The binder covers a patch of the target, a flavoprotein domain-containing protein from Bacillales, where two helical stretches and nearby loops present a mix of charged and nonpolar side chains. It is a helical minibinder of 66 residues.

Target sequence: MNLLIGVTGSSGLIELPLYIRIFKEKLNADIKIVASPNVKNFISLEFLNALVENQLYSDFYQSKNGINVPHSDLNDWANAFIILPCTANTLAKAANGTTDDLLSMLILCSQVPVIFFPNMNPNMWSKPVVQRNAKLLISDGHKVAIPNGNGWITATGESVENGHMPPPYAAAEYIRKIYNINNTETSVNN

Starting binder: MTERQKFIQRLLKSIEPSEYEEVKEDFEESVEWFKSRDYDKEDLKELVEEAKEYAKLAEEKMKELQ

Computed backbone of the complex, before any changes:
């Protein structure tokens, strides 16, 4: 699995190392990370880059590891694309097609369904505008992982009370189910 | 060694022993996550059994280090 992870600036970043370790082992994933501009205010980009063996991307004009045009080459590389953690701001940008940074451009240009893992306080998650943005993404063919929903967001705010991303192992299984529906090694020429 | 035992062994090698409780709790929380979703009954049974096995194996490794 070629897993592209968009990371955004929220407290969920503190758990990211465990998510990456479980994703590598359970999904047999090669991982590249795209950081939104605010991530540097929450975690060292040097630490994050080391965590993924120099596979961190944040700029339009960055060239390394065979990636020369990041907003194109990263989408061509990825067969799975997730946003973890995902802020309310990133949900809004994705729902409305804003492309003012590398991550928002990659989401708009994605050739696969994107899985959003919201991470924000329950009061923000309960707001009608946030719920509307998440619903717009689902109607566009994306997935939004919520604690107590079937990928649907209810107006009642049921998932808001938890406000948490799925635990790392459950998140890996959710990703596997969405992208690896035919989880077989290459057989004799399908 | 089973594929489940290989997975948990590789995972626990990649973290500090002081983190094993957190990993065990992650598997336990994942059980609750699976139960809160609309999985098919057979799939749910397998997911819950697998996650509980991983939590148990993490706990056994913690006891070995006492």
């Amino acid at each position: 699995m070629n897993l592209l992870i968009g990371v955004t600036g929220s407290s969920g970043l503190i758990e990211l190392p465990l998510y990456i370790r479980i994703f590598k082992e359970k999904l047999n994933a090669d991982i590249k990370i795209v950081a939104s501009p605010n991530v540097k205010n929450f975690i060292s980009l040097e630490f994050l880059n080391a965590l993924v063996e120099n596979q961190l991307y944040s700029d339009f004009y960055q060239s390394k590891n065979g990636i020369n045009v990041p907003h194109s080459d990263l989408n061509d590389w990825a067969n799975a694309f997730i946003i973890l953690p995902c802020t309310a701001n990133t949900l809004a940008k994705a729902a409305n097609g804003t492309t003012d940074d590398l991550l928002s451009m990659l989401i708009l240009c994605s050739q696969v369904p994107v899985i959003f893992f919201p991470n924000m306080n329950p009061n923000m998650w309960s707001k009608p505008v946030v719920q509307r943005n998440a619903k717009l993404l689902i109607s566009d063919g994306h997935k939004v992982a919520i604690p107590n929903g079937n990928g649907w967001i209810t107006a009642t705010g049921e998932s808001v009370e938890n406000g948490h991303m799925p635990p790392p192992y459950a998140a890996a299984e959710y990703i596997r189910k969405i992208y690896n529906i035919n989880n077989t090694e290459t057989s004799v020429n399908n | 060694m089973t594929e489940r035992q290989k997975f948990i062994q590789r995972l626990l090698k990649s973290i500090e022993p002081s983190e094993y409780e957190e990993v065990k709790e992650d598997f336990e929380e994942s059980v609750e996550w699976f139960k809160s979703r609309d999985y098919d009954k057979e799939d749910l049974k397998e997911l819950v059994e697998e996650a509980k096995e991983y939590a148990k194996l993490a706990e056994e490794k913690m006891k070995e280090l006492q």

At the outset, binder helix 1 lies against target R21, I22, E25 and K26. Helix 2 runs along target P166 to A170, and helix 3 reaches target Y169 and E173. Every structure here is modelled, and every binding outcome is a prediction from the modelled interface, not a measurement. Each variant is built on and compared with the template, the best design up to that point.

## Variant 1: R37Q

On the matter of R37Q, predicted binding improves. In the loop after binder helix 2, R37 hydrogen-bonds to the backbone of target I146, while the shorter, neutral glutamine only grazes target I146 and G149. These contacts do not explain the gain. R37Q enters the template.

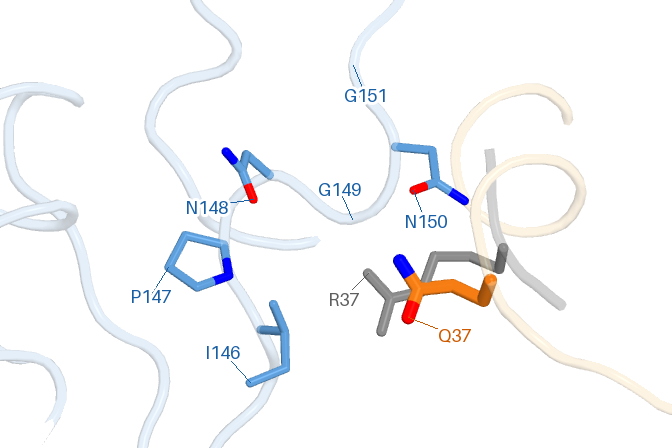
R37Q beside target I146 to G151, with the old side chain gray, the new one orange and target residues blue. Each close-up shows one of several predicted models, with close polar atoms joined by dashes; only those that persist from model to model count as bonds in the text.

## Variant 2: F7H and D26Y

If F7H and D26Y are engineered into this binder, the target is expected to find it a far looser partner. Binder F7, in helix 1, rests against target E25, K26 and Y169. Binder D26, in helix 2, touches target P168 and hydrogen-bonds to the Y169 backbone. The variant cannot be placed reliably, so either the more polar histidine or the bulky tyrosine could be responsible. The template stands.

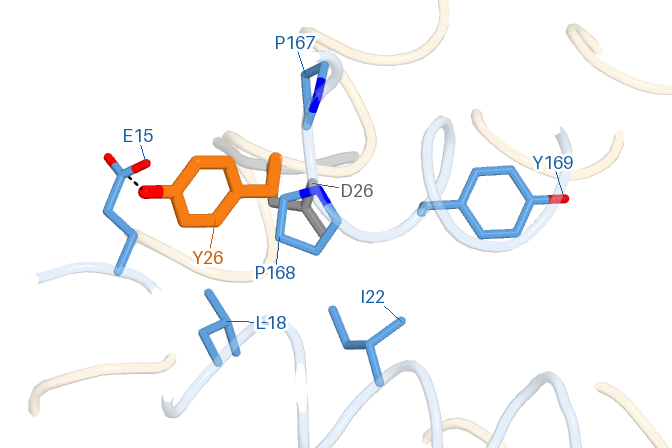
D26Y with target L18, I22, P168 and Y169.

## Variant 3: F34Y and E50R

Predicted affinity for the F34Y and E50R variant goes down steeply. Binder F34, in helix 2, sits against target Y169, A170 and E173, and E50, in helix 3, hydrogen-bonds to target Y169. No dependable pose emerges. The added hydroxyl may crowd the interface, or arginine may be a poor substitute for a hydrogen-bond acceptor. Neither mutation is kept.

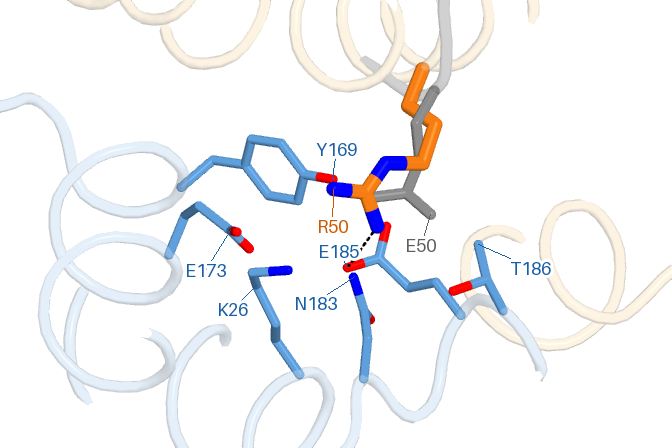
E50R with target K26, Y169 and E173.

## Variant 4: T2Q and F7G

Within the binder, the T2Q and F7G changes greatly decrease its predicted affinity for the target. Binder position 2 makes no lasting contact in either form, whereas glycine at 7 gives up the ring's contacts with target E25, K26 and Y169. Binder W33 and F34 gain target Y174, but L11, F34 and L47 lose target I22, Y169 and E173, respectively. F7G is the likelier cause, since glycine both leaves a gap and tends to destabilize helices. The pair is dropped.

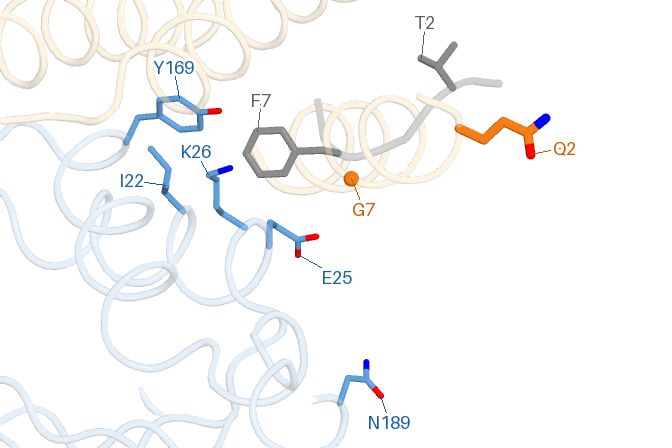
F7G and T2Q with target I22, E25, K26 and Y169.

## Variant 5: L47I

In comparison to the template, the binder carrying L47I shows a predicted loss of affinity. Binder L47, in helix 3, leans on target E173, and isoleucine keeps that contact while adding target K177. Binder W33 gains target I146 and Y174, but F7 and F34 both lose contact with target Y169. Branching close to the backbone may alter how the helices sit around that tyrosine. Leucine stays.

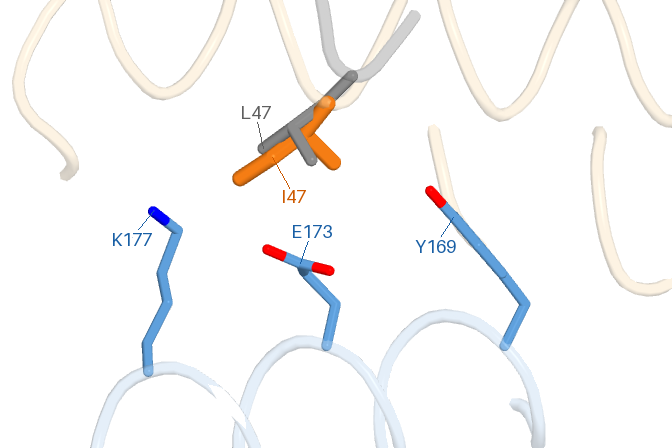
L47I with target Y169, E173 and K177.

## Variant 6: D26Y and S30A

Against the target, the form with D26Y and S30A is predicted to perform far worse than the template. Binder D26 and S30, a turn apart on helix 2, hydrogen-bond to the backbone of target Y169 and A170, respectively. Alanine lacks serine's hydroxyl, and tyrosine is probably too large to stand in for aspartate. The modelled placement is too uncertain to separate these effects, and both mutations are discarded.

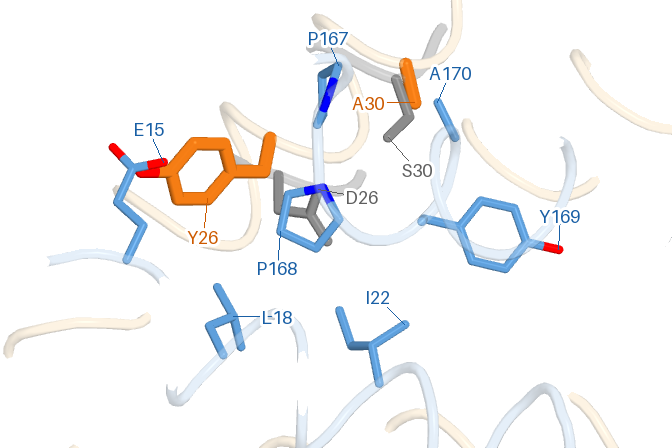
D26Y and S30A with target P167, P168, Y169 and A170.

## Variant 7: Y39N

On the matter of Y39N, predicted binding suffers badly. Binder Y39, in the loop before helix 3, only brushes target K177, and asparagine holds no contact at all. Binder I15 also loses target R21. So light a contact hardly explains so large a loss, and the ring may instead support the binder's own fold. The template keeps Y39.

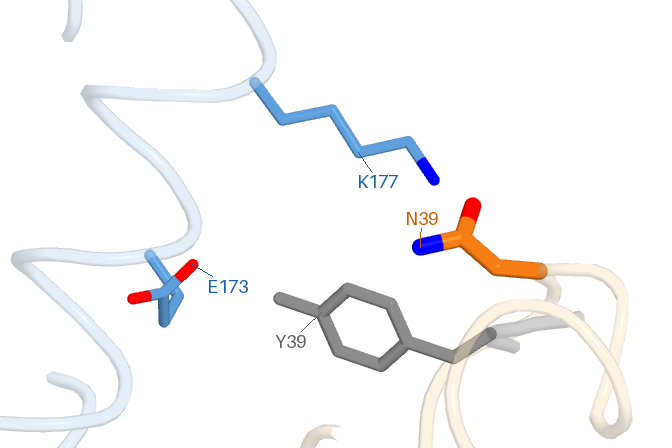
Y39N with target E173 and K177.

## Variant 8: I15V and D26N

If I15V and D26N are engineered into this binder, the target is expected to find it a tighter partner. In the loop after binder helix 1, valine lies against target R21 as isoleucine does. Binder N26 retains aspartate's contact with target P168 and its hydrogen bond to the Y169 backbone. A neutral amide may be cheaper to bury than a carboxylate, but the unchanged contacts give neither mutation the credit. Both join the template.

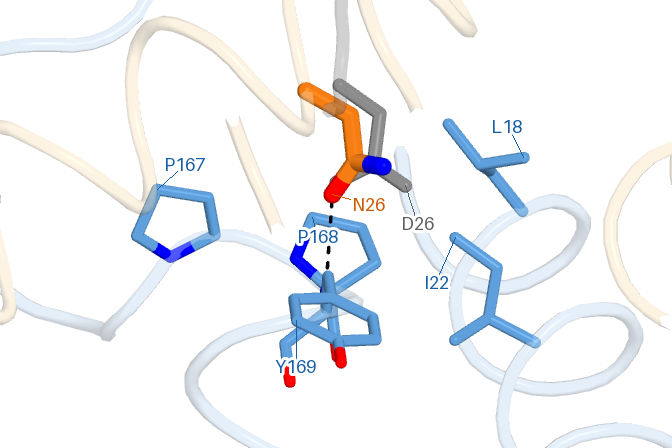
D26N with target L18, I22, P168 and Y169.

## Variant 9: Y39A

Predicted affinity for the Y39A variant goes down sharply. Binder Y39 just skims target Y174 and K177 in this template, and alanine reaches neither. Binder S30 also loses its packing against target A170. With both small replacements faring poorly, a shape-supporting role for the tyrosine looks more plausible, and it is retained.

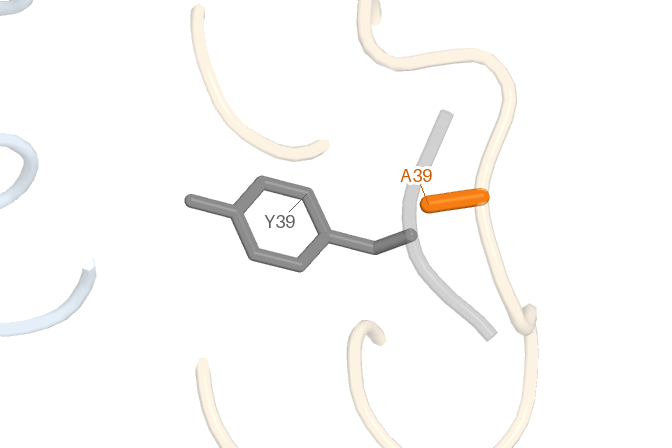
Y39A with the old binder laid onto the new pose, and no target residue close enough to be drawn.

## Variant 10: S14N and L47V

Within the binder, the S14N and L47V changes decrease its predicted affinity for the target. At the end of binder helix 1, the S14 backbone hydrogen-bonds to target R21, which N14 merely grazes. Binder V47 still touches target E173, while W33 gains target Y174 and E50 adds packing against target Y169. The lost bond may matter, as may valine's isoleucine-like branching. Neither mutation goes forward.

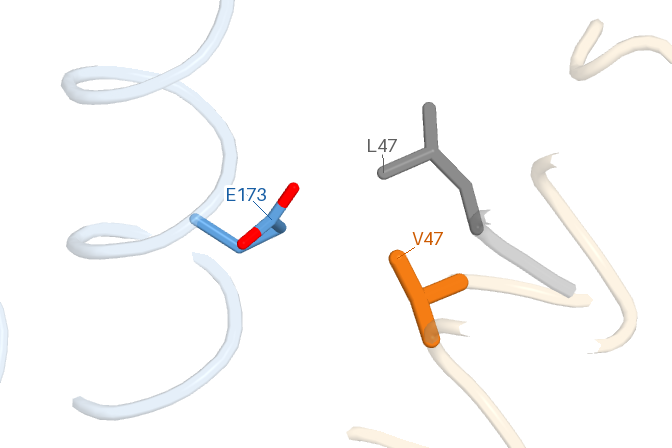
L47V with target E173.

## Variant 11: E50D

In comparison to the template, the binder carrying E50D shows a large predicted loss of affinity. Binder E50 hydrogen-bonds to target Y169, while aspartate, with the same charge but one methylene fewer, scarcely reaches it. This suggests that the position needs an acceptor on a sufficiently long side chain, which arginine in variant 3 does not offer either. E50 remains.

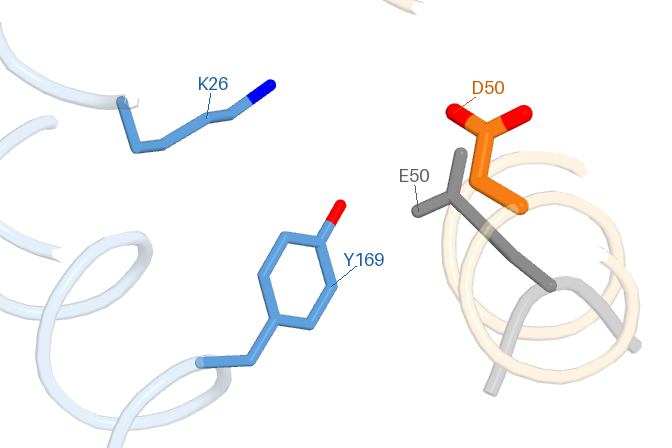
E50D with target K26 and Y169.

## Variant 12: E19D and N26S

Against the target, the form with E19D and N26S is predicted to perform worse than the template. In binder helix 2, E19 forms a salt bridge with target R21 that the shorter aspartate loses. Binder S26 preserves the contact with target P168 and the bond to the Y169 backbone, and E32 gains target W152. The broken salt bridge is the more visible explanation, though serine may contribute. The template is unchanged.

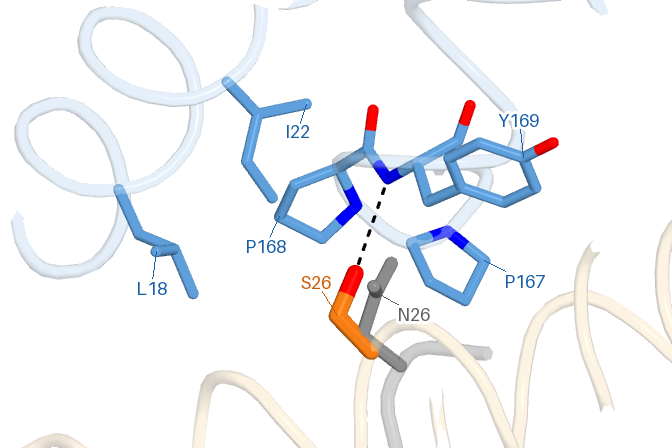
N26S with target L18, I22, P168 and Y169.

## Variant 13: F7Q

On the matter of F7Q, predicted binding suffers heavily. Binder F7 spans target E25, K26 and Y169, and glutamine trades this for a hydrogen bond to the E25 backbone, with binder L11 now also touching that residue. As a lone mutation, it shows the importance of F7 directly. A polar bond apparently cannot replace a broad ring against a tyrosine and the aliphatic stems of charged residues. F7 stays.

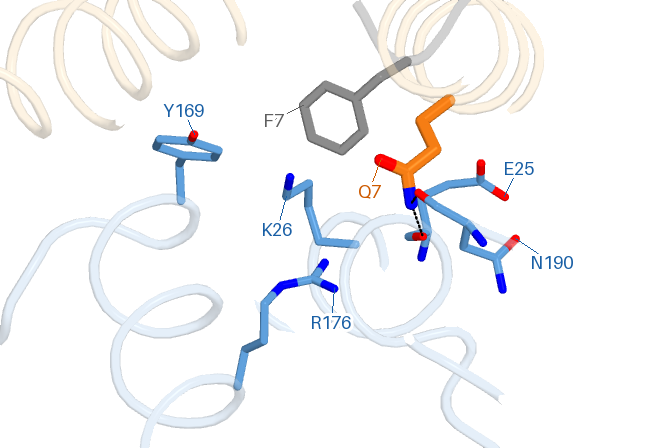
F7Q with target E25, K26 and Y169.

## Variant 14: F7M and F34L

If F7M and F34L are engineered into this binder, the target is expected to find it a much looser partner. Binder F7 and F34 both contact target Y169, with F34 also covering target A170 and E173. The replacements remain hydrophobic, yet the complex has no trustworthy pose. Flat aromatic shape may therefore matter at one or both sites, and both phenylalanines are kept.

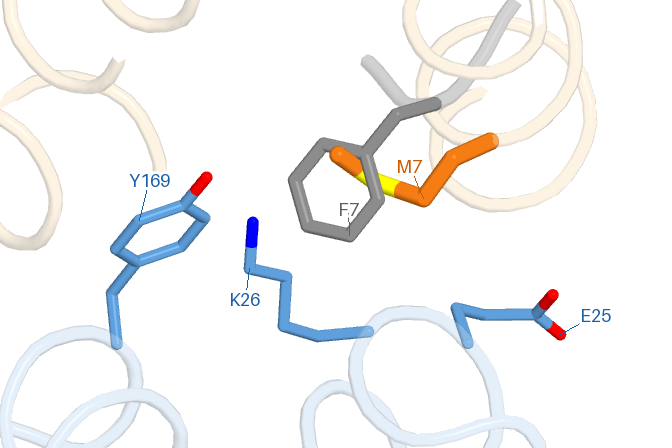
F7M with target E25, K26 and Y169.

## Variant 15: R10N and Q37Y

Predicted affinity for the R10N and Q37Y variant stays about the same. In binder helix 1, R10 forms a salt bridge with target E25, which asparagine replaces with a hydrogen bond while still lying against it. Binder Q37 lightly touches target I146 and N148, whereas tyrosine settles against target I146, P147 and Y174. Added packing may offset a weaker polar interaction, or both mutations may be neutral. The template is retained.

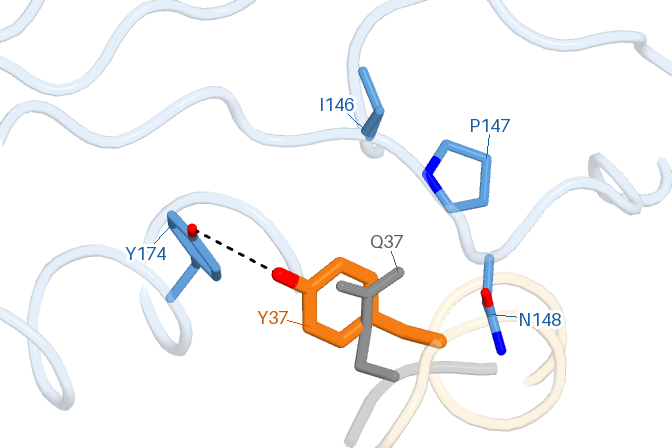
Q37Y with target I146, P147, N148 and Y174.

## Variant 16: R10F and L11M

Within the binder, the R10F and L11M changes decrease its predicted affinity for the target. Binder F10 rests on target R21 and E25 but cannot form arginine's salt bridge, and M11 keeps target I22 while losing leucine's contact with R21. The pose shifts. Binder W33 gains target A145, I146 and Y174, but S14 loses its bond to target R21, and binder E22 and N26 lose target L18 and P168, respectively. The losses appear to outweigh the gains, and the pair is set aside.

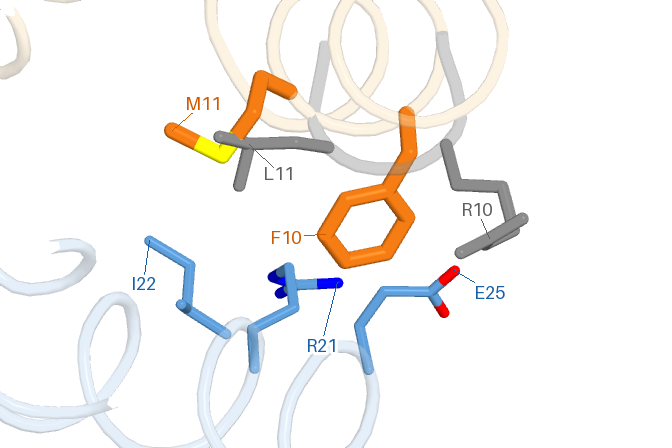
R10F and L11M with target R21, I22 and E25.

## Variant 17: R4K and E29N

In comparison to the template, the binder carrying R4K and E29N shows a predicted gain in affinity. Binder position 4, in helix 1, has no persistent target contact either way, and N29, in helix 2, meets target P167 as glutamate does. Binder Y54 gains a hydrogen bond to target K26, while L11 loses target R21. A neutral side chain may suit the nonpolar proline better, but neither mutation is tested alone. Both enter the template.

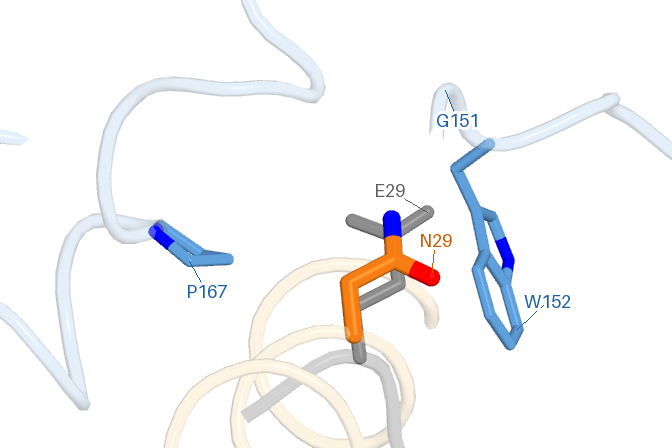
E29N with target G151, W152 and P167.

## Variant 18: S30N and Y39H

Against the target, the form with S30N and Y39H is predicted to perform far worse than the template. Binder S30 nestles against target Y169 and A170, bonding to the A170 backbone, and Y39 now contacts target V188. The variant finds no reliable placement. Asparagine may be too large for the serine's site, but other replacements of Y39 are damaging even alone, so the cause is unresolved. Neither mutation is adopted.

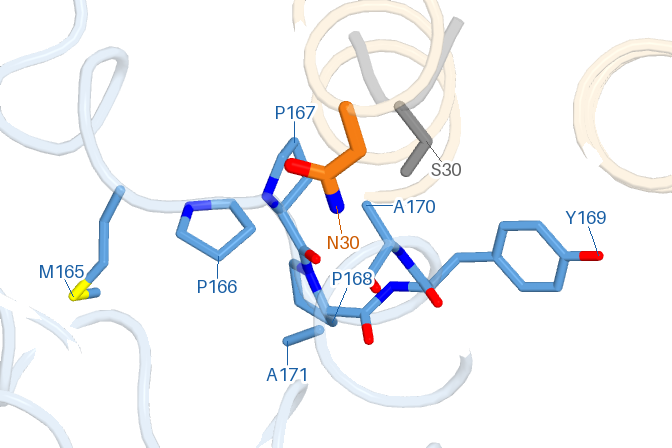
S30N, with the variant laid onto the earlier design's pose, beside target M165 to A171.

## The resulting design

The best design is variant 17, carrying R4K, I15V, D26N, E29N and R37Q. It is predicted to bind far better than the start, and its interface is modelled with confidence.

Final binder: MTEKQKFIQRLLKSVEPSEYEEVKENFENSVEWFKSQDYDKEDLKELVEEAKEYAKLAEEKMKELQ

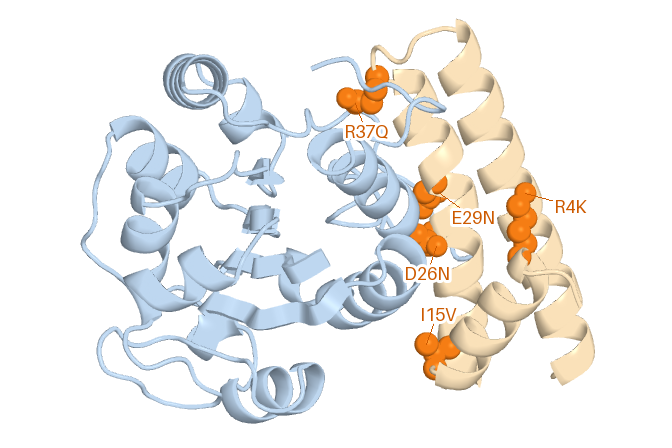
The whole final complex, with the target pale blue, the binder pale orange and side chains that differ from the start as orange spheres.

The predictions favor a binder that surrounds target Y169, with F27, F34, A51 and Y54 against it and a full-length glutamate at 50 hydrogen-bonding to it. Along target P167 to A170, they favor compact, neutral polar side chains: N26 and S30 bond to the backbone, and N29 lies against P167, although these positions are only tested in pairs of mutations. Binder W33 covers the neighboring loops, and Q37 bonds to the backbone of target I146 in the final model.

On the other target helix, the predictions favor phenylalanine at binder position 7 against E25 and K26, a polar partner for E25 at 10, and retaining S14 and E19 near R21. They also favor leucine at 47 against target E173, and tyrosine at 39 despite its modest contacts. The changes to avoid are replacing F7 or Y39, shortening E50 and placing a β-branched residue at 47, along with, less certainly, adding bulk at 26 or 30.